Interviewer: The target is a flavin-binding monooxygenase from Rhodococcus, possibly just one domain of it: MPEPESDHPAHDAGYRGPADITVHDEHATVDVQLSGRFDPLRGRHVWRGRLRDLSGSLPGVDLAPGTEVTIVVPGSDEPALARITEIDLWGSHMVDGISRPPYGERPA

The starting binder is a nanobody: QLQLVESGGGLVQAGGSMRLSCAASRNIVNYVVGWHRQAPGKQRELVAKIYRTSTYYADSVKGRFTISRDNTKNTVYLQMNSLKVEDTAVYYCAAISREEVVMYWGQGTQVTVSS

The predicted pose of the binder on its target:
Amino acid sequence: MPEPESDHPAHDAGYRGPADITVHDEHATVDVQLSGRFDPLRGRHVWRGRLRDLSGSLPGVDLAPGTEVTIVVPGSDEPALARITEIDLWGSHMVDGISRPPYGERPA
Amino acid sequence: QLQLVESGGGLVQAGGSMRLSCAASRNIVNYVVGWHRQAPGKQRELVAKIYRTSTYYADSVKGRFTISRDNTKNTVYLQMNSLKVEDTAVYYCAAISREEVVMYWGQGTQVTVSS
């Protein structure tokens, strides 16, 4: 009998706004929606995102599922790595985070 | 959070018609709602989608299938006419708003078209 655990970490505040996307050495700025939560099984923060109009901003670039992308948000110098998983009904590319998220607190 | 429940599937003779329903647990005016299908051994494919009054159909179903919505019932329909054996699949309802990072899926309803 599966039961959800009530002590799972809360969702973070995430990030909504423009971000610089790099794929196969091509660069574009698109609107993104990013969010995450702490994953106790992995002992780390996991995050995912939604990248708007990536096909239109990177014409001819291979954006198939499995493709890795780099995401930089305003106010951060640390690029984040993510992988494209699918295209949603709005045509946005969904990604799963690989690195730490590109938003939130900056550890020393 | 958003729950989607498909209904209306079953067995139908080729050339026949069937209507699928996707009932949502809350208002879906600001959602794109789509029907996908997955035949045995094949990848899931988008069949049709609707956002407000805008519609899209896959080439394989154009002219035979019609997607519509009833906002008073929070329900989206797929009217399937002139059914072919190759339309046999599990049909899934999906929805996502501009605001969310998660696409919601129903459990699916089986459509079987016999020759």
């Amino acid at each position: 009998m599966p039961e959800p655990e009530s002590d799972h970490p809360a969702h973070d505040a995430g990030y909504r706004g423009p971000a610089d996307i790099t794929v196969h050495d091509e660069h574009a700025t698109v609107d993104v929606q990013l969010s995450g939560r702490f994953d106790p099984l992995r002992g780390r923060h996991v995050w995912r995102g939604r990248l708007r109009d990536l096909s239109g901003s990177l014409p001819g670039v291979d954006l198939a599922p499995g493709t890795e992308v780099t995401i930089v948000v305003p106010g951060s110098d640390e690029p984040a790595l993510a992988r494209i998983t699918e295209i949603d009904l709005w045509g946005s590319h969904m990604v799963d985070g690989i690195s730490r998220p590109p938003y939130g607190e900056r550890p020393a | 959070q958003l729950q989607l429940v498909e209904s209306g599937g079953g067995l139908v003779q080729a050339g026949g018609s069937m209507r699928l329903s996707c009932a949502a647990s809350r208002n879906i005016v600001n959602y794109v709602v789509g029907w996908h299908r997955q035949a045995p051994g094949k990848q899931r494919e988008l069949v049709a989608k609707i956002y407000r009054t805008s519609t899209y159909y896959a080439d394989s179903v154009k002219g035979r299938f019609t997607i519509s919505r009833d906002n008073t019932k929070n329900t989206v329909y797929l009217q399937m006419n002139s059914l072919k054996v190759e339309d046999t699949a599990v049909y899934y309802c999906a929805a996502i708003s501009r605001e969310e990072v998660v696409m919601y899926w129903g459990q699916g309803t089986q459509v079987t078209v016999s020759s």

Where do they meet?

Designer: All structures and outcomes here are computed, not measured. Residues are numbered sequentially along each chain, not by an antibody scheme. The target offers a hydrophobic loop, Leu89 and Trp90, beside a polar surface that includes Arg16, Gln33, Arg50, Arg52 and Asp88. The binder's Val32, His36, Lys49, Tyr51, Ile96 and Met103 gather around that loop, while its CDR3 backbone hydrogen-bonds to the polar surface.

Interviewer: With that as the baseline, does S97F+E100N favour binding or disfavour it?

Designer: It disfavours predicted binding. In CDR3, Ser97 and Glu100 both make backbone hydrogen bonds to the target's Arg50. The variant cannot be placed reliably, so I can't say which substitution is responsible. The baseline stays.

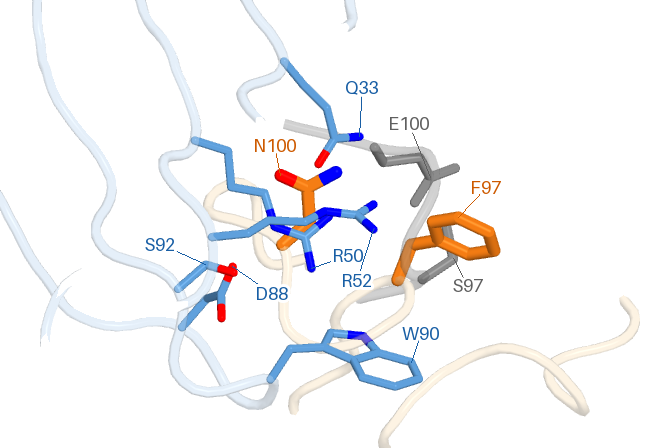
S97F+E100N laid onto the earlier pose near target Arg50 and Trp90, with old side chains gray, new ones orange and target residues blue. These views use one predicted model apiece and draw its polar contacts as dashes; only those that persist from model to model count as bonds in the text.

Interviewer: Is binding lost with R98E+V101L?

Designer: No, a gain is predicted. The binder's Arg98 sits near a like charge, target Arg52, whereas Glu98 forms a salt bridge with it. Further along CDR3, Leu101 rests against target Gln33, Ser35, Arg48 and Arg50, which valine only grazes. Either substitution could help, despite some lost contacts at binder Ile96 and Glu99. Both enter the baseline.

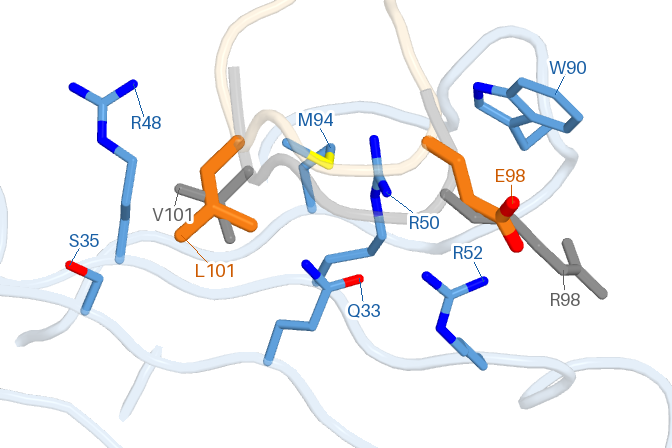
R98E+V101L with target Gln33, Arg48, Arg50 and Arg52.

Interviewer: Is V32A worth making?

Designer: Probably, yes. Binding is predicted to improve, so it carries forward. This CDR1 position contacts target Leu89 and Trp90 either way. Backbone hydrogen bonds to Trp90 disappear, but binder Ile96 now packs against it, and binder Leu101 reaches target Leu34 and Met94. The smaller side chain may let CDR3 settle differently.

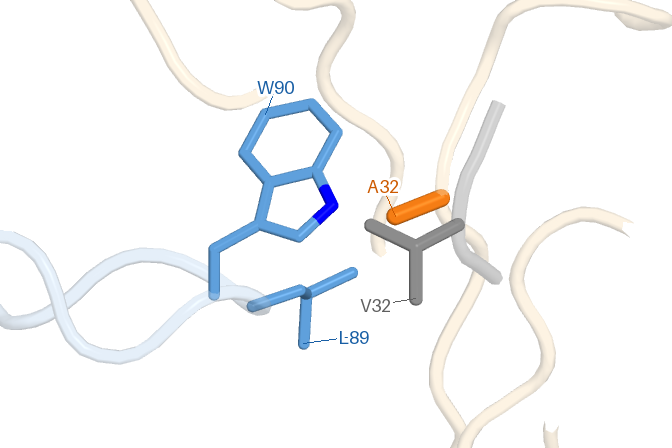
V32A beside target Leu89 and Trp90.

Interviewer: Will the target be bound less tightly after S97F+E99L?

Designer: Yes, far less tightly in the prediction, with no dependable pose. Leucine cannot keep binder Glu99's salt bridge to target Arg16, and phenylalanine adds bulk where binder Ser97 bonds to target Arg50. Both trials with Phe97 fare badly, though neither isolates it.

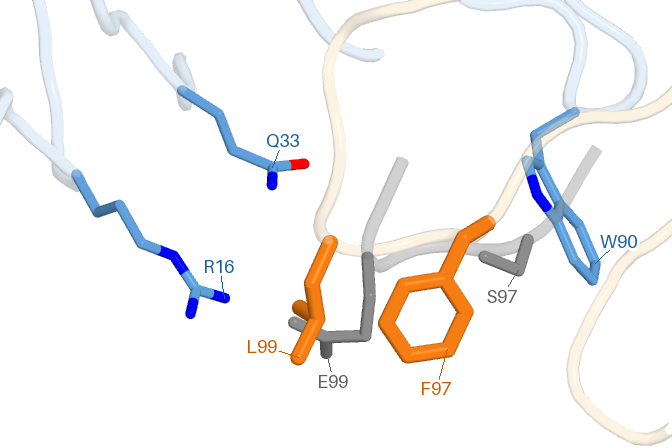
S97F+E99L with target Arg16, Gln33 and Trp90.

Interviewer: Does Y51F+S97K help binding or hinder it?

Designer: It is predicted to hinder it greatly. Tyr51, in CDR2, lies against target Trp90 and loses its hydroxyl, while the small Ser97 in CDR3 becomes long and positive. The resulting pose is too uncertain to explain the drop.

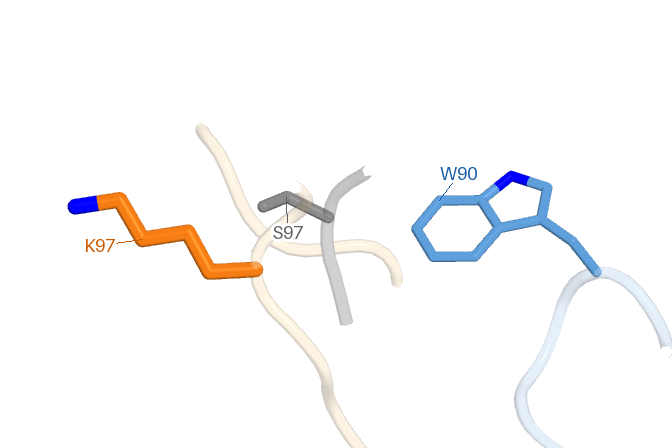
S97K, one substitution of the pair, near target Trp90.

Interviewer: Do we lose binding with A32M+A94L?

Designer: Yes, modelled binding declines sharply, and no trustworthy pose emerges. Binder Ala32 touches target Leu89 and Trp90, and binder Ala94 just reaches Leu89. Enlarging both may crowd the space that receives this loop.

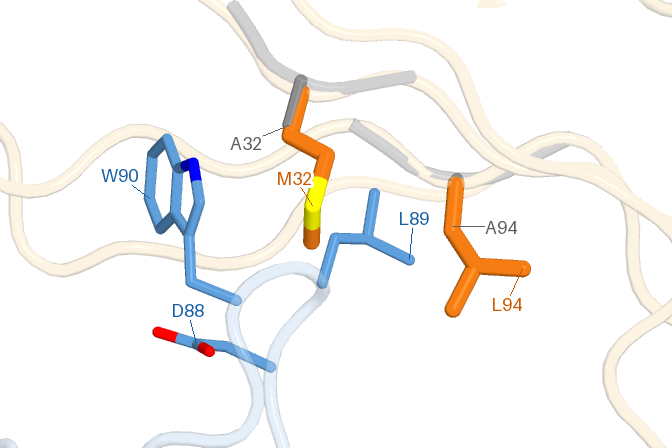
A32M+A94L laid onto the earlier pose, with target Asp88, Leu89 and Trp90.

Interviewer: I'm thinking about A95L+I96W. Worth it?

Designer: Probably not; binding is predicted to fall steeply. In CDR3, Ala95 skims target Leu89, and Ile96 already fits against target Asp88, Leu89 and Trp90. The larger pair may not fit, but without a reliable pose that remains an inference.

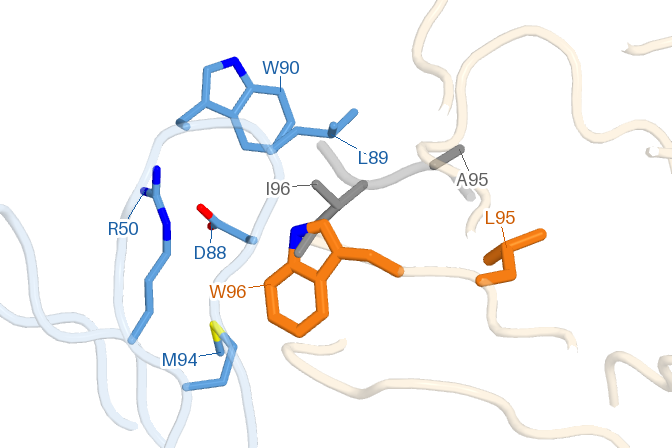
A95L+I96W with target Asp88, Leu89 and Trp90.

Interviewer: Will the target be held less tightly with S97K alone?

Designer: Yes, that is the prediction, so the baseline keeps serine. Binder Ser97's backbone hydrogen bond to target Arg50 gives way to glancing contacts with Arg50 and Trp90, and binder Ile96 comes off target Asp88. A side-chain substitution can apparently disturb a backbone contact.

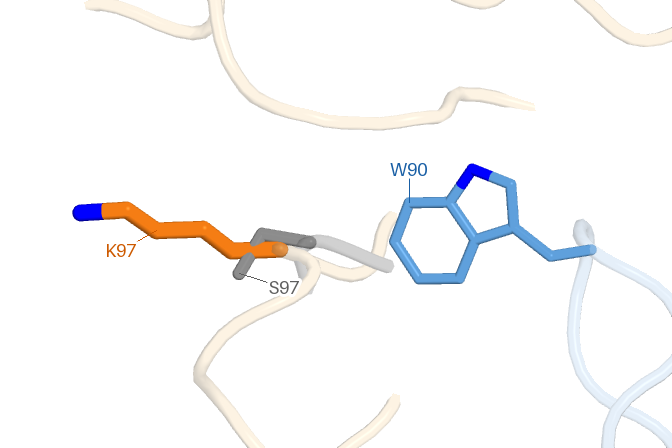
S97K beside target Trp90.

Interviewer: And does Y51F alone favour binding or disfavour it?

Designer: Neither, it seems from the prediction. Both rings lie against target Trp90, suggesting that the hydroxyl adds little. The baseline retains Tyr51.

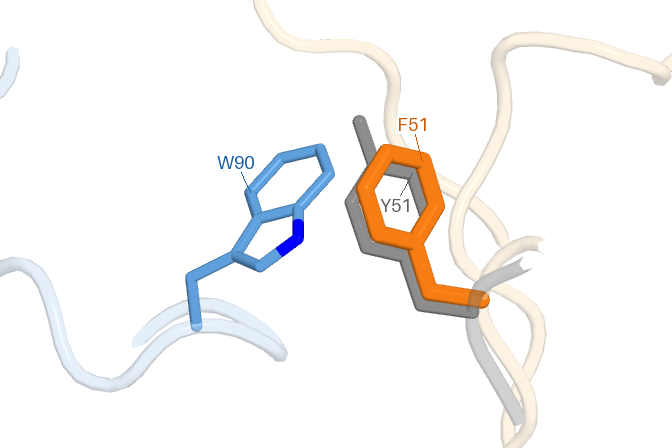
Y51F beside target Trp90.

Interviewer: Is binding lost with A32K+E98R?

Designer: Yes, predicted binding declines. Binder Arg98 replaces the salt bridge to target Arg52 with neighbouring positive charges. Binder Lys32 still contacts target Leu89 and Trp90, but brings a charge to a hydrophobic spot, and the binder's Ile96 and Leu101 lose some packing. Either substitution could be at fault.

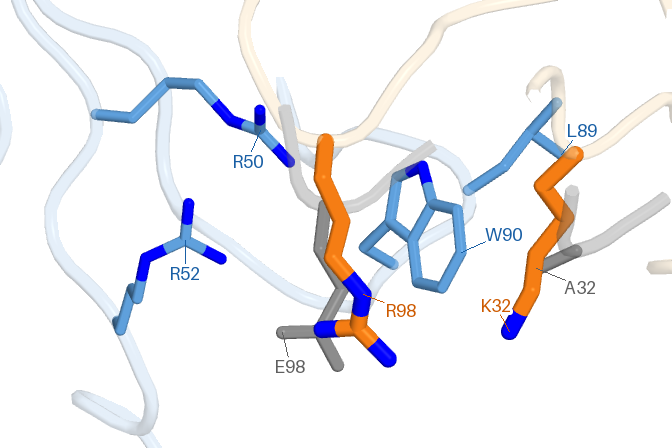
A32K+E98R with target Arg50, Arg52, Leu89 and Trp90.

Interviewer: Would A94L be worthwhile by itself?

Designer: Probably not; binding is expected to fall. Binder Leu94 presses against target Leu89, which alanine hardly reaches, and binder Glu99 gains a backbone hydrogen bond to target Gln33. These added contacts don't explain the loss.

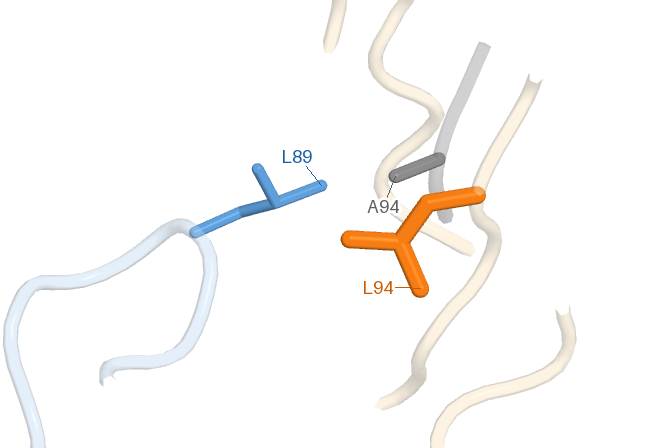
A94L beside target Leu89.

Interviewer: Will the target be bound less tightly after V102G?

Designer: Yes, much less tightly in the model, so valine stays. Either residue at this CDR3 position only brushes target Arg48 and Met94, with glycine also near target Glu86. The contacts don't account for so large a drop.

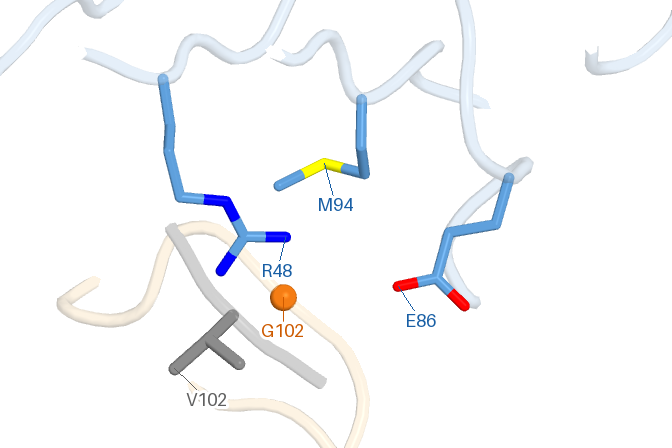
V102G with target Arg48, Glu86 and Met94.

Interviewer: Does I96Q+S97K favour binding or disfavour it?

Designer: It favours predicted binding, and the pair joins the baseline. Binder Gln96 keeps isoleucine's packing against target Asp88, Leu89 and Trp90, while adding hydrogen bonds to Asp88 and the Leu89 backbone, plus a backbone bond to Trp90. Binder Lys97 gives up serine's bond to target Arg50, and binder Arg44 gains a salt bridge to target Glu86. Since S97K alone is unfavourable, glutamine probably drives the gain, its amide satisfying polar groups that isoleucine can only cover.

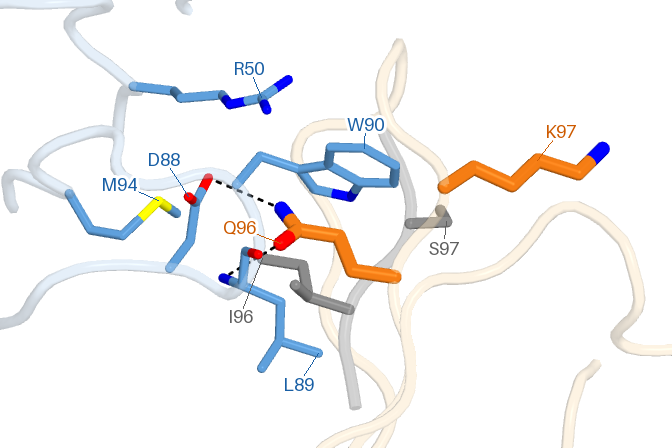
I96Q+S97K with target Arg50, Asp88, Leu89 and Trp90.

Interviewer: On this baseline, is binding lost with V102G?

Designer: No, it is predicted to improve, and Gly102 carries forward. Here binder Val102 has no stable contact, and glycine only skims target Arg48 and Met94, which explains little. Perhaps glycine's backbone freedom suits a CDR3 containing Gln96 and Lys97 but unsettles the earlier loop.

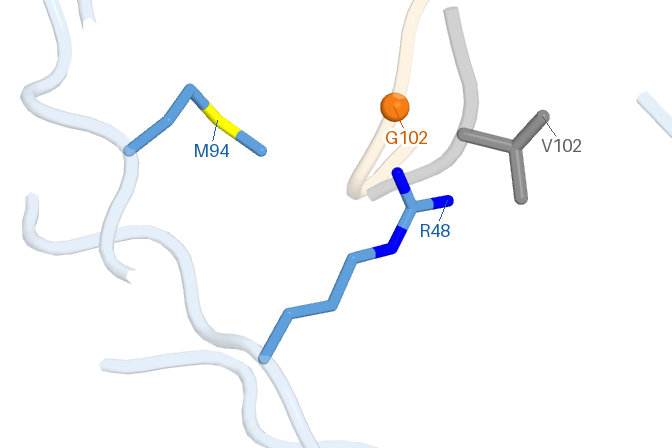
V102G with target Arg48 and Met94.

Interviewer: What about G34W? Worth it?

Designer: Probably not; a large fall in binding is predicted, with no credible pose. Gly34, in CDR1, lies just within reach of target Leu89, so an indole ring may take up the room that leucine needs.

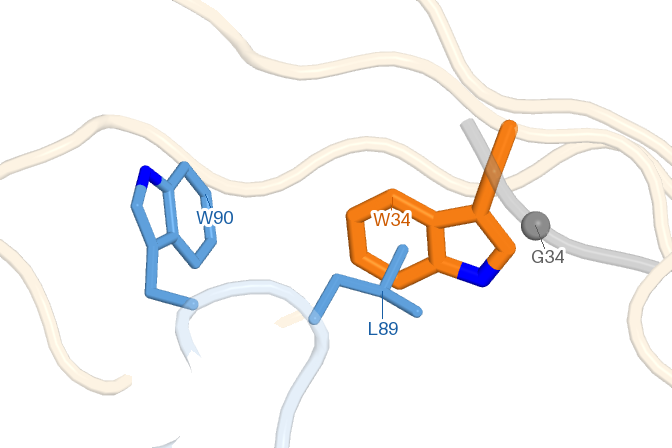
G34W with target Leu89 and Trp90.

Interviewer: Will V33L loosen the hold on the target?

Designer: No, about equally tight binding is expected. Both side chains leave this CDR1 position in marginal contact with target Leu89, and the baseline keeps valine.

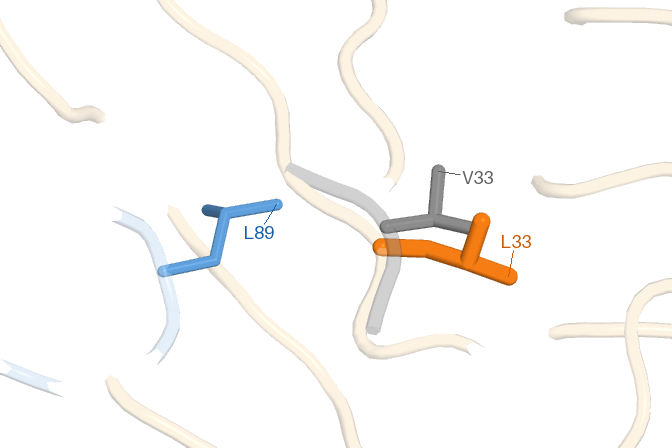
V33L near target Leu89.

Interviewer: Is Q96H+G102A favourable or unfavourable?

Designer: Strongly unfavourable for predicted binding. Binder His96 still packs against the target loop, but lacks glutamine's hydrogen bonds to target Asp88 and the Leu89 backbone. Binder Ala102 grazes only target Arg48, and the binder's Lys97 and Leu101 lose contacts with target Trp90 and Gln33, respectively. Missing bonds and a stiffer backbone could both contribute.

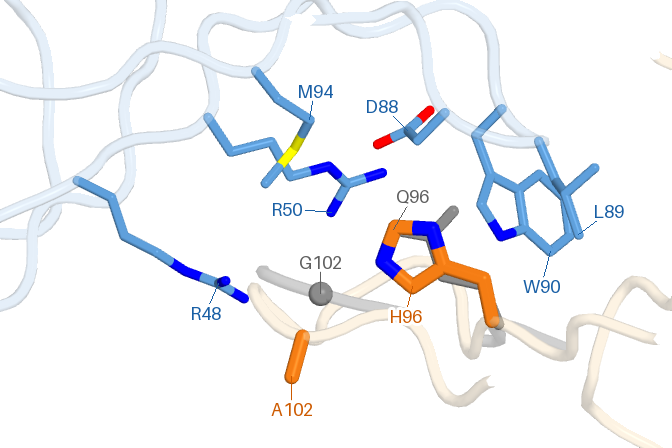
Q96H+G102A with target Arg48, Asp88, Leu89 and Trp90.

Interviewer: Is binding lost with E100W+L101E?

Designer: Yes, computed binding declines greatly, and the pose shifts. Binder Trp100 trades a backbone bond to target Arg50 for packing against target Val32, Gln33, Arg50 and Arg52. Binder Glu101 makes a backbone bond to Arg50 but loses leucine's packing. New contacts form elsewhere, yet the binder's Gln96, Lys97 and Glu98 all lose backbone bonds, which may outweigh them.

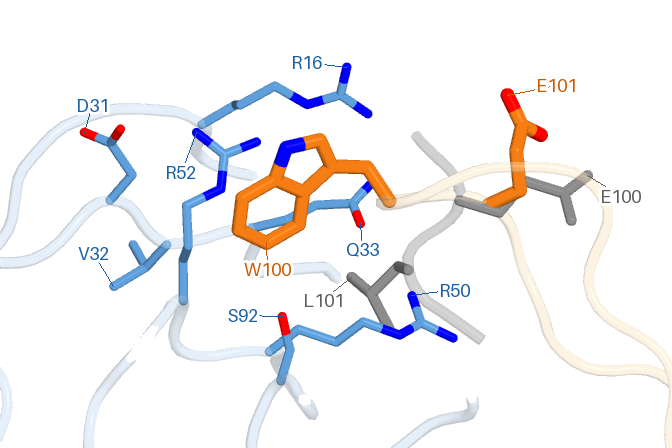
E100W+L101E with target Val32, Gln33, Arg50 and Arg52.

Interviewer: Which design comes out best overall?

Designer: The one carrying V32A+I96Q+S97K+R98E+V101L+V102G. Its interface is modelled with confidence, and its predicted binding is far better than the starting design's: QLQLVESGGGLVQAGGSMRLSCAASRNIVNYAVGWHRQAPGKQRELVAKIYRTSTYYADSVKGRFTISRDNTKNTVYLQMNSLKVEDTAVYYCAAQKEEELGMYWGQGTQVTVSS

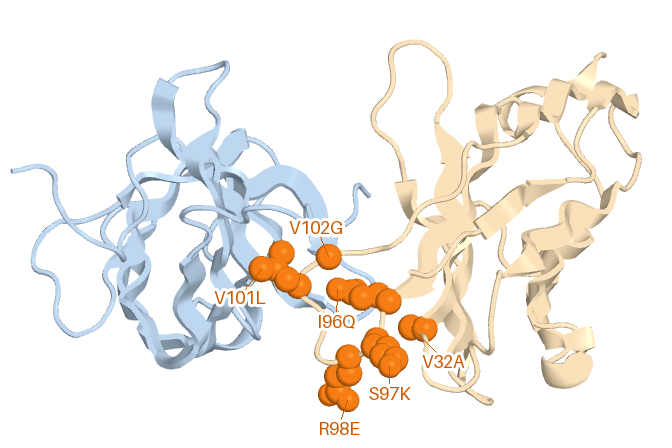
The final complex, with the target pale blue, the binder pale orange and side chains that differ from the start as orange spheres.

Interviewer: So what does this target want from a binder?

Designer: The predictions favour a snug but uncrowded seat for target Leu89 and Trp90. On the binder, that means small residues at 32, 34 and 94, an aromatic ring at 51, and Lys49 and Met103 against Leu89. At binder position 96 they favour glutamine, which both packs and hydrogen-bonds.

They also favour a CDR3 whose backbone bonds to target Gln33, Arg50 and Trp90, with glutamate at 98 and leucine at 101. The acid plausibly suits the arginine-rich surface, although its salt bridge to target Arg52 is not evident in the final model.

They argue against added bulk around target Leu89, and against the combinations that put phenylalanine at binder position 97, arginine at 98, or tryptophan and glutamate at 100 and 101. The binder's Lys97 and Gly102 depend on context, appearing in improved designs only alongside Gln96.